Researcher: A loop glutamate, set between an aspartate and a glycine, marks this site on a Sphingomonadales ferrous iron transporter FeoA-like domain-containing protein. The binder is an antibody Fv, numbered sequentially along each chain.

Target: MDSRSQVTSQTLDALATGLTASVAGIAPSAGPLTHRLIELGFDEGALVEVIHQAPLGDPIAVRVDGSVVALRRALANHVLLADPA

Starting design: VH: EVQLLESGGGLVQPGGSLRLSCAASGFTFSSSYMSWVRQAPGKGLEWVSSISNSGKSTYYADSVKGRFTISRDNSKNTLYLQMNSLRAEDTAVYYCARINIVKAGGKPYEDVWGQGTTVTVSS VL: QAVLTQPASLSASPGASASLTCTLRSGINVGDYSIYWYQQKPGSPPQYLLSYLSDSSKQQGSGVPSRFSGSKDASANAGILLISGLQSEDEADYYCMILQSNIFVFGGGTKLTVL

The two are predicted to dock like this:
């Protein structure tokens, strides 16, 4: 993180059920998974909503790009959200 | 206080152009997904366009695609809507909005809507 | 077919309850969407009231009285805004909205008359 800027980003893993956010990008920590996440619809500007979670809390069901995707929280942790305050 | 203030509306003939501006204050504009929503006289709300916080992603209603361009200048905290090839059916009050799709820390995230600017397309 | 359908008007007496419906078209399941509700008075921009996904996942707008509440009727594929204890100031237009594929989709609105 650049020392002259401080960005606090919430990840999709931390988005509470029933809340909607927009994607700011994919964290560098995703590495090779970046292409997979973009294919699922998690590119910059996409609107996402967590609509369910499994009984043990993982995976989560995420509505993105008109579809519902079951997403492991380990993957969701790489999806950065805009306006993370 | 959190505010959005639209300007640039007016009377224009069909086929003409207008550029709307929306000045934002009281929140982190550069982190906010922003939208234009319009309302024709006596009619309901119609979403027009949205833009991501960086400005890299833009979305348009089918009714305005190819004619309207949304943009933003984060250094000036300003949202824009360039409207070309205007038609009578574009006559409406145009609202600038930060619709409640992002949760701000510590408090519920609230919608912010401007008071609107009126566009009239008539010969 | 419109994505969201609302009745054009509804009347109810002061002190009564009004139940405003927002029906999603076939092919879109109400269970998968937060239903956002807005109130608009003449000459003013819309104001956010509340959103409802489920009883455990709902939001109330700041300063919105608890007599405004949301629910869903799954068999009708509809979101519902309930306004109990109607007051004259509740006379307004009411819109539902969903977020679909990076766009906001509004219903046509319901004019609520309190008389």
């Amino acid at each position: 993180m650049d020392s002259r800027s401080q960005v606090t980003s919430q990840t999709l893993d931390a988005l509470a059920t029933g809340l909607t956010a927009s994607v700011a990008g994919i964290a560098p920590s995703a590495g090779p998974l970046t292409h997979r996440l973009i294919e699922l619809g998690f590119d910059e500007g996409a609107l996402v909503e967590v609509i369910h979670q499994a009984p043990l809390g993982d995976p989560i069901a995420v509505r993105v790009d008109g579809s519902v995707v079951a997403l492991r929280r380990a993957l969701a942790n790489h999806v950065l959200l805009a306006d993370p305050a | 206080e959190v505010q959005l203030l639209e300007s640039g509306g007016g009377l224009v003939q069909p086929g003409g152009s207008l550029r709307l501006s929306c000045a934002a204050s009281g929140f982190t504009f550069s982190s906010s997904y922003m939208s234009w929503v319009r309302q024709a006289p006596g009619k309901g709300l119609e979403w027009v366009s949205s833009i991501s916080n960086s400005g890299k992603s833009t979305y348009y209603a089918d009714s305005v695609k190819g004619r309207f361009t949304i943009s933003r200048d984060n250094s000036k905290n300003t949202l824009y809507l360039q409207m070309n090839s205007l038609r009578a059916e574009d006559t409406a009050v145009y609202y600038c909005a930060r619709i409640n799709i992002v949760k701000a820390g510590g408090k519920p995230y609230e919608d912010v809507w401007g008071q609107g600017t009126t566009v009239t397309v008539s010969s | 077919q419109a994505v969201l359908t609302q009745p054009a008007s509804l009347s109810a007496s002061p002190g009564a309850s009004a139940s405003l419906t927002c029906t999603l078209r076939s092919g879109i399941n109400v269970g998968d969407y937060s239903i956002y509700w807005y109130q608009q008075k003449p000459g003013s921009p819309p104001q956010y009231l509340l959103s409802y996904l489920s009883d455990s996942s709902k939001q109330q707008g700041s300063g919105v009285p608890s007599r405004f509440s949301g629910s869903k009727d799954a068999s009708a594929n509809a979101g519902i805004l309930l306004i109990s204890g109607l007051q004259s100031e509740d006379e307004a237009d009411y819109y539902c909205m969903i977020l679909q594929s990076n766009i906001f989709v509004f219903g046509g609105g319901t004019k609520l008359t309190v008389l």

Modeller: The structures and binding effects here may be plausible, but all are computed rather than measured.

Researcher: What happens with heavy-chain Tyr109Val/light-chain Tyr36Glu?

Modeller: Tyr109 has no steady target contact, while Tyr36 hydrogen-bonds to target Thr20. The pair ranks far worse, with no reliable pose. Adding negative charge near an acidic surface may hurt, but either mutation could be responsible.

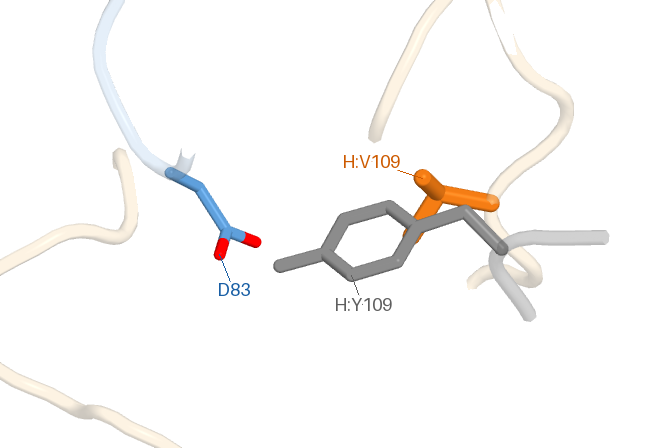
Heavy-chain Tyr109Val is overlaid on the earlier pose near target Asp83, with the old side chain gray, the new orange and the target blue. The close-ups each come from a single predicted structure, whose polar contacts are dashed; the description keeps to bonds found in a majority of the models.

Researcher: And heavy-chain Ser52Asp/Val102Ile?

Modeller: Ser52 hydrogen-bonds to target Glu44, and Val102 pairs backbones with target Thr20. This trial comes out behind in the prediction. Its placement is uncertain, so repulsion between the new aspartate and Glu44 is only a possibility.

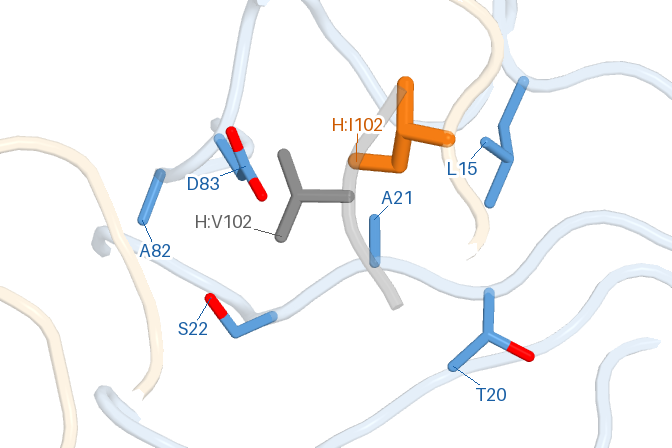
Heavy-chain Val102Ile is shown with target Leu15, Thr20 and Ala21.

Researcher: What about heavy-chain Ile101Thr/Val102Ser?

Modeller: The original residues pair backbones with target Ala21 and Thr20, respectively. The change is predicted to be harmless, ranking about level, and the start remains the running best. Thr101 only grazes Thr20, while Ser102 keeps the pairing and adds a hydrogen bond to that backbone, perhaps offsetting the loss.

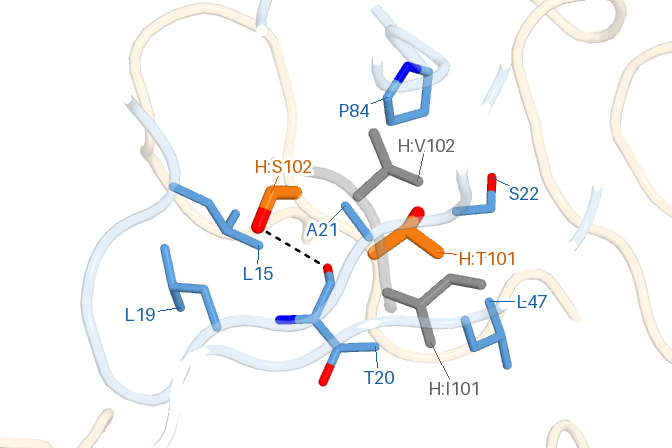
Heavy-chain Ile101Thr/Val102Ser appears beside target Leu19, Thr20 and Ala21.

Researcher: How does heavy-chain Ser57Arg/light-chain Asn102Pro fare?

Modeller: Ser57, in CDR-H2, hydrogen-bonds to the side chain and backbone of target Glu44. Asn102, in CDR-L3, rests against target Leu47 and bonds to its backbone. The pair ranks better and becomes the running best.

Arg57 forms salt bridges with target Asp43 and Asp65, bonds to the Gly41 backbone and lies across Gly45 and Ala46. Pro102 just brushes Leu47, and heavy-chain Ser52 and Tyr59 lose hydrogen bonds. A long, positive side chain plausibly suits these acidic loops, though this trial cannot divide the credit.

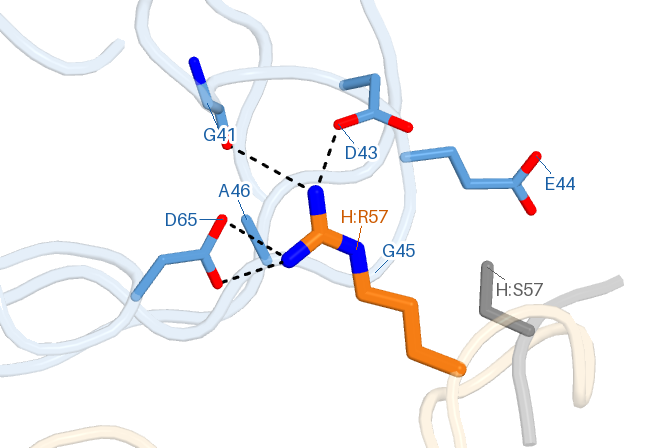
Heavy-chain Ser57Arg is drawn with target Asp43, Glu44 and Asp65.

Researcher: What does heavy-chain Arg57Leu/Ala104Ser do?

Modeller: Arg57 holds those salt bridges, and Ala104 touches target Gln10. The result is computed to be strongly unfavorable, without a dependable pose. Leucine cannot pair with aspartates, a likely cost, although Ser104 may contribute.

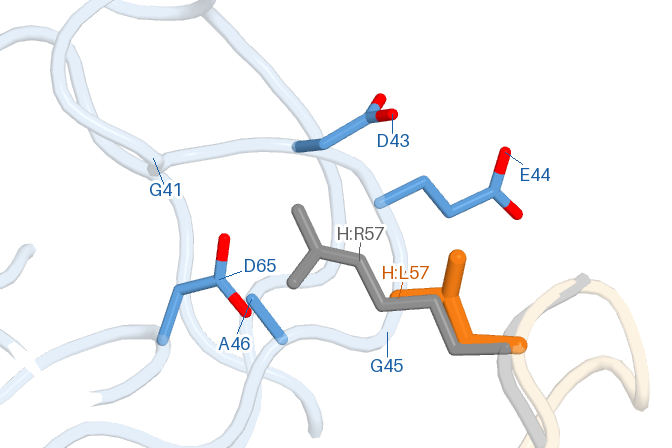
Heavy-chain Arg57Leu is shown near target Asp43, Gly45 and Asp65.

Researcher: And heavy-chain Tyr33Phe/light-chain Ser34Gly?

Modeller: Tyr33 sits against target Ser22 and Leu47, while Ser34 bonds to the backbone of target Gly18. The variant falls far behind in the prediction and cannot be placed confidently. Both mutations remove a hydroxyl, and glycine may loosen CDR-L1, but the cause is unresolved.

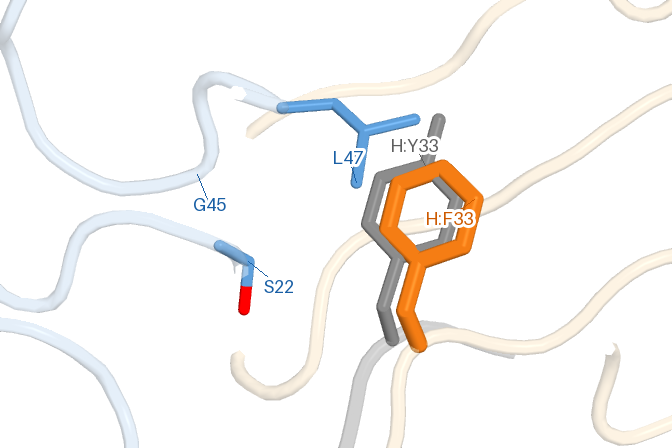
Heavy-chain Tyr33Phe appears with target Ser22, Gly45 and Leu47.

Researcher: What about heavy-chain Val102Tyr/light-chain Tyr33Ala?

Modeller: Val102 contacts target Leu15, Leu19 and Thr20, and this Tyr33 leans on target Arg63. Together the mutations rank worse. Tyr102 retains Leu19 and the backbone pairing with Thr20, whereas Ala33 makes no lasting contact. Losing the aromatic ring against Arg63 may be the cost.

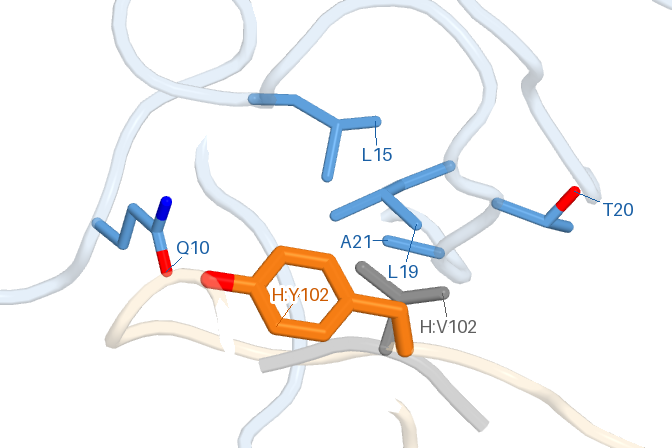
Heavy-chain Val102Tyr is drawn beside target Leu15, Leu19 and Thr20.

Researcher: How about heavy-chain Phe27Asp/light-chain Leu99Gln?

Modeller: Phe27 scarcely reaches target Ala85, while Leu99 nestles against target Thr20 and Leu47. The pair is predicted to be harmful. Asp27 has no stable contact, and Gln99 trades packing for a hydrogen bond to Thr20. Lost nonpolar contact or a disturbed CDR-H1 could explain it.

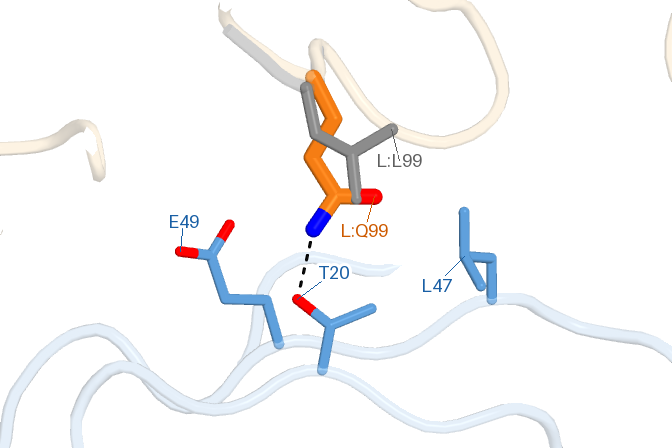
Light-chain Leu99Gln is shown with target Thr20, Leu47 and Glu49.

Researcher: What happens with heavy-chain Arg57Ser alone?

Modeller: Arg57 spans target Asp43 and Asp65. The reversion ranks far worse. Serine bonds to the target's Glu44 backbone and touches Gly45, but the salt bridges vanish. This isolates the arginine's contribution, probably a matter of charge and reach.

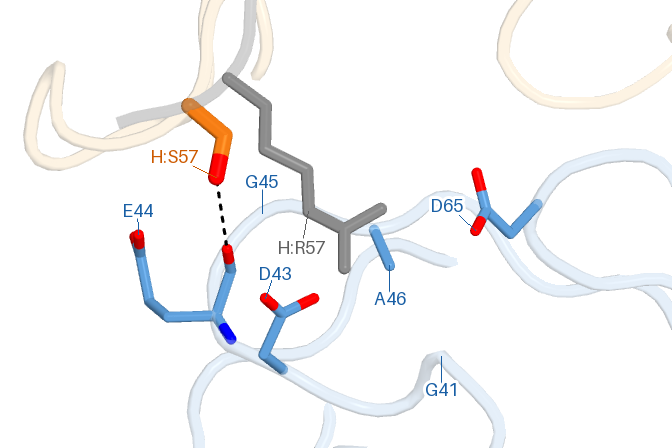
Heavy-chain Arg57Ser appears among target Asp43, Glu44, Gly45 and Asp65.

Researcher: And heavy-chain Ser31Gly/light-chain Ser101Asn?

Modeller: Ser31 meets target Pro84. Ser101 touches target Arg63 and bonds to the Leu47 and Gly66 backbones. The combination is computed to be unfavorable. Asn101 keeps those contacts and adds target Val64 and Asp65, while Gly31 only skims Ala82 and Pro84, and heavy-chain Ala104 leaves target Gln10. The contacts alone do not settle why it ranks lower.

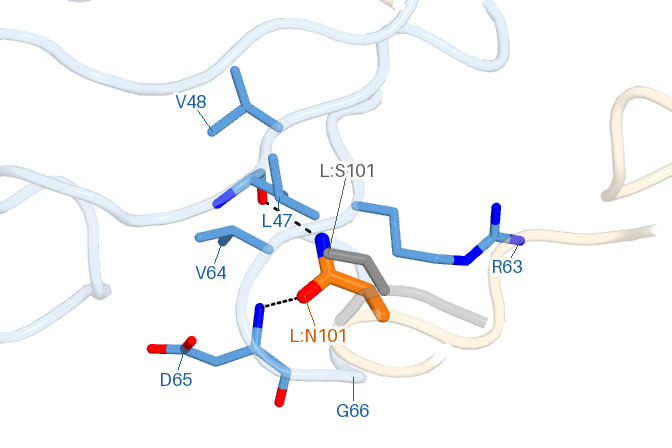
Light-chain Ser101Asn is drawn with target Leu47, Arg63, Asp65 and Gly66.

Researcher: What does heavy-chain Asn53Pro/light-chain Leu99Ile do?

Modeller: Asn53 lightly touches target Glu44, Gly45 and Ala82, and Leu99 rests on Thr20 and Leu47. This pair comes out ahead in the prediction and is carried forward. Pro53 stays peripheral, Ile99 lies against target Thr20 and Glu49, and light-chain Ser101 gains hydrogen bonds to Glu49. Proline may steady CDR-H2, or isoleucine's branching may seat CDR-L3 better.

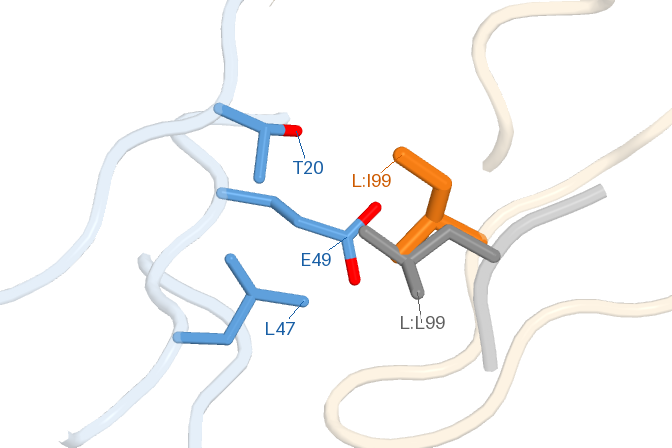
Light-chain Leu99Ile is shown beside target Thr20, Leu47 and Glu49.

Researcher: What about heavy-chain Val102Tyr by itself?

Modeller: In the running best, Val102 contacts target Ala21. The mutation is predicted to be helpful and is kept. Tyr102 pairs backbones with target Thr20, and light-chain Asp32 gains a hydrogen bond to target His52, suggesting an effect on loop positioning. This points toward light-chain Tyr33Ala as the earlier liability, though the background differs.

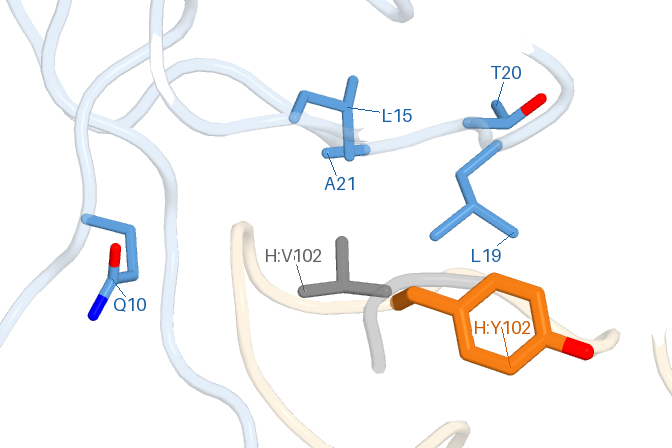
Heavy-chain Val102Tyr appears with target Leu19, Thr20 and Ala21.

Researcher: How does heavy-chain Tyr109Ser/light-chain Pro102Asn fare?

Modeller: Tyr109 has no persistent contact, and Pro102 now sits against target Asp65. The variant ranks much worse. Ser109 stays unengaged, while Asn102 bonds to Asp65 and the target's Leu47 backbone. Other hydrogen bonds appear, but losses include heavy-chain Lys56's salt bridge to target Asp43 and Arg57's bond to Gly41. The fit against the acidic loops may suffer.

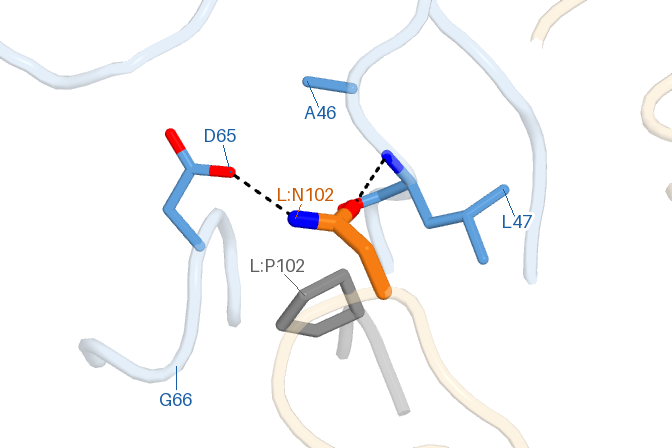
Light-chain Pro102Asn is drawn near target Leu47, Asp65 and Gly66.

Researcher: And light-chain Pro102Asn alone?

Modeller: Again the proline starts against target Asp65. Replacing it is computed to be strongly unfavorable, even with heavy-chain Tyr109 intact. Asn102 makes the same bonds as before, yet heavy-chain Arg57 loses target Gly41, light-chain Ile99 loses Glu49, and light-chain Ser101 loses its bond to Leu47. Proline's rigidity probably helps position the surrounding residues.

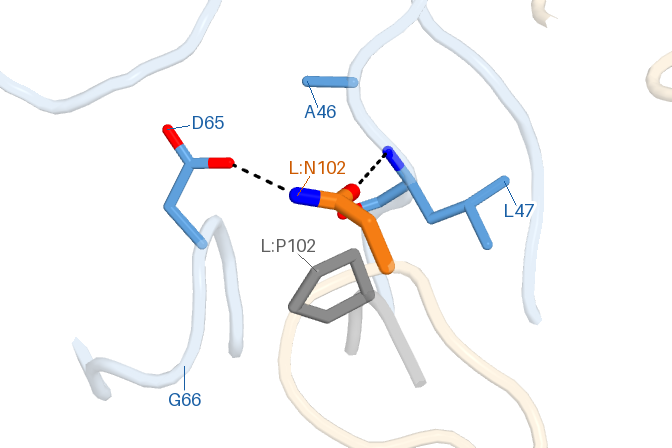
Light-chain Pro102Asn is shown with target Ala46, Leu47 and Asp65.

Researcher: What about heavy-chain Arg57Ala/Ala104Pro?

Modeller: Arg57 engages target Asp43, Asp65 and the Gly41 and Glu44 backbones, while Ala104 hardly reaches Gln10. The pair is predicted to be very harmful, and no trustworthy pose emerges. That fits the other arginine replacements, though proline might also distort CDR-H3.

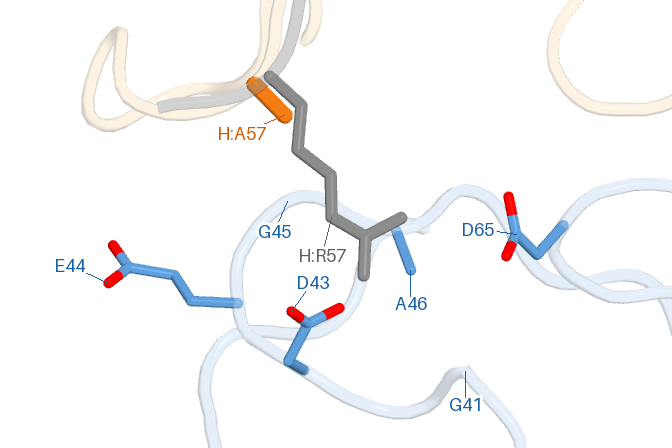
Heavy-chain Arg57Ala appears beside target Gly41, Asp43 and Asp65.

Researcher: Which design ranks best overall?

Modeller: The one carrying heavy-chain Asn53Pro/Ser57Arg/Val102Tyr and light-chain Leu99Ile/Asn102Pro. It ranks far better than the start, with a confidently predicted interface.

Its sequence is: VH: EVQLLESGGGLVQPGGSLRLSCAASGFTFSSSYMSWVRQAPGKGLEWVSSISPSGKRTYYADSVKGRFTISRDNSKNTLYLQMNSLRAEDTAVYYCARINIYKAGGKPYEDVWGQGTTVTVSS VL: QAVLTQPASLSASPGASASLTCTLRSGINVGDYSIYWYQQKPGSPPQYLLSYLSDSSKQQGSGVPSRFSGSKDASANAGILLISGLQSEDEADYYCMIIQSPIFVFGGGTKLTVL

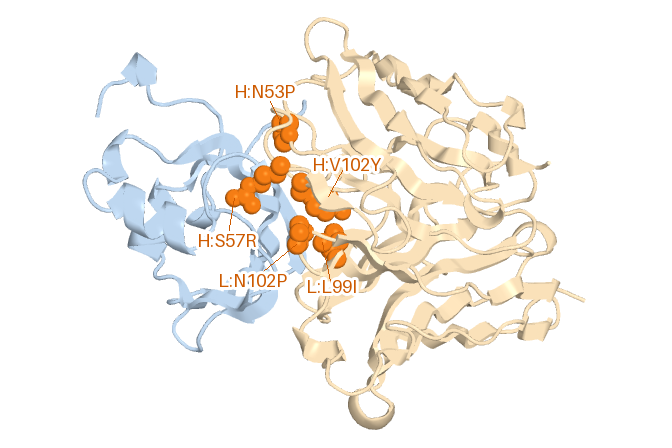
The whole complex shows the target in pale blue and the binder in pale orange, with side chains that differ from the start as orange spheres.

Researcher: So what does this target want from a binder?

Modeller: The predictions most clearly favor arginine at heavy-chain 57, reaching target Asp43 and Asp65, and proline at light-chain 102, against Asp65. They also favor tyrosine at heavy-chain 102, its backbone paired with target Thr20.

Paired mutations give less certain support for nonpolar isoleucine at light-chain 99, small serine at light-chain 101, proline at heavy-chain 53, and tyrosine at position 33 of both chains, the heavy-chain ring on target Leu47 and the light-chain ring on Arg63.

They disfavor shorter, neutral replacements for the arginine and, more tentatively, new acidic side chains facing this acidic site. Extra hydrogen bonds do not earn a better rank when they appear to cost packing or loop shape.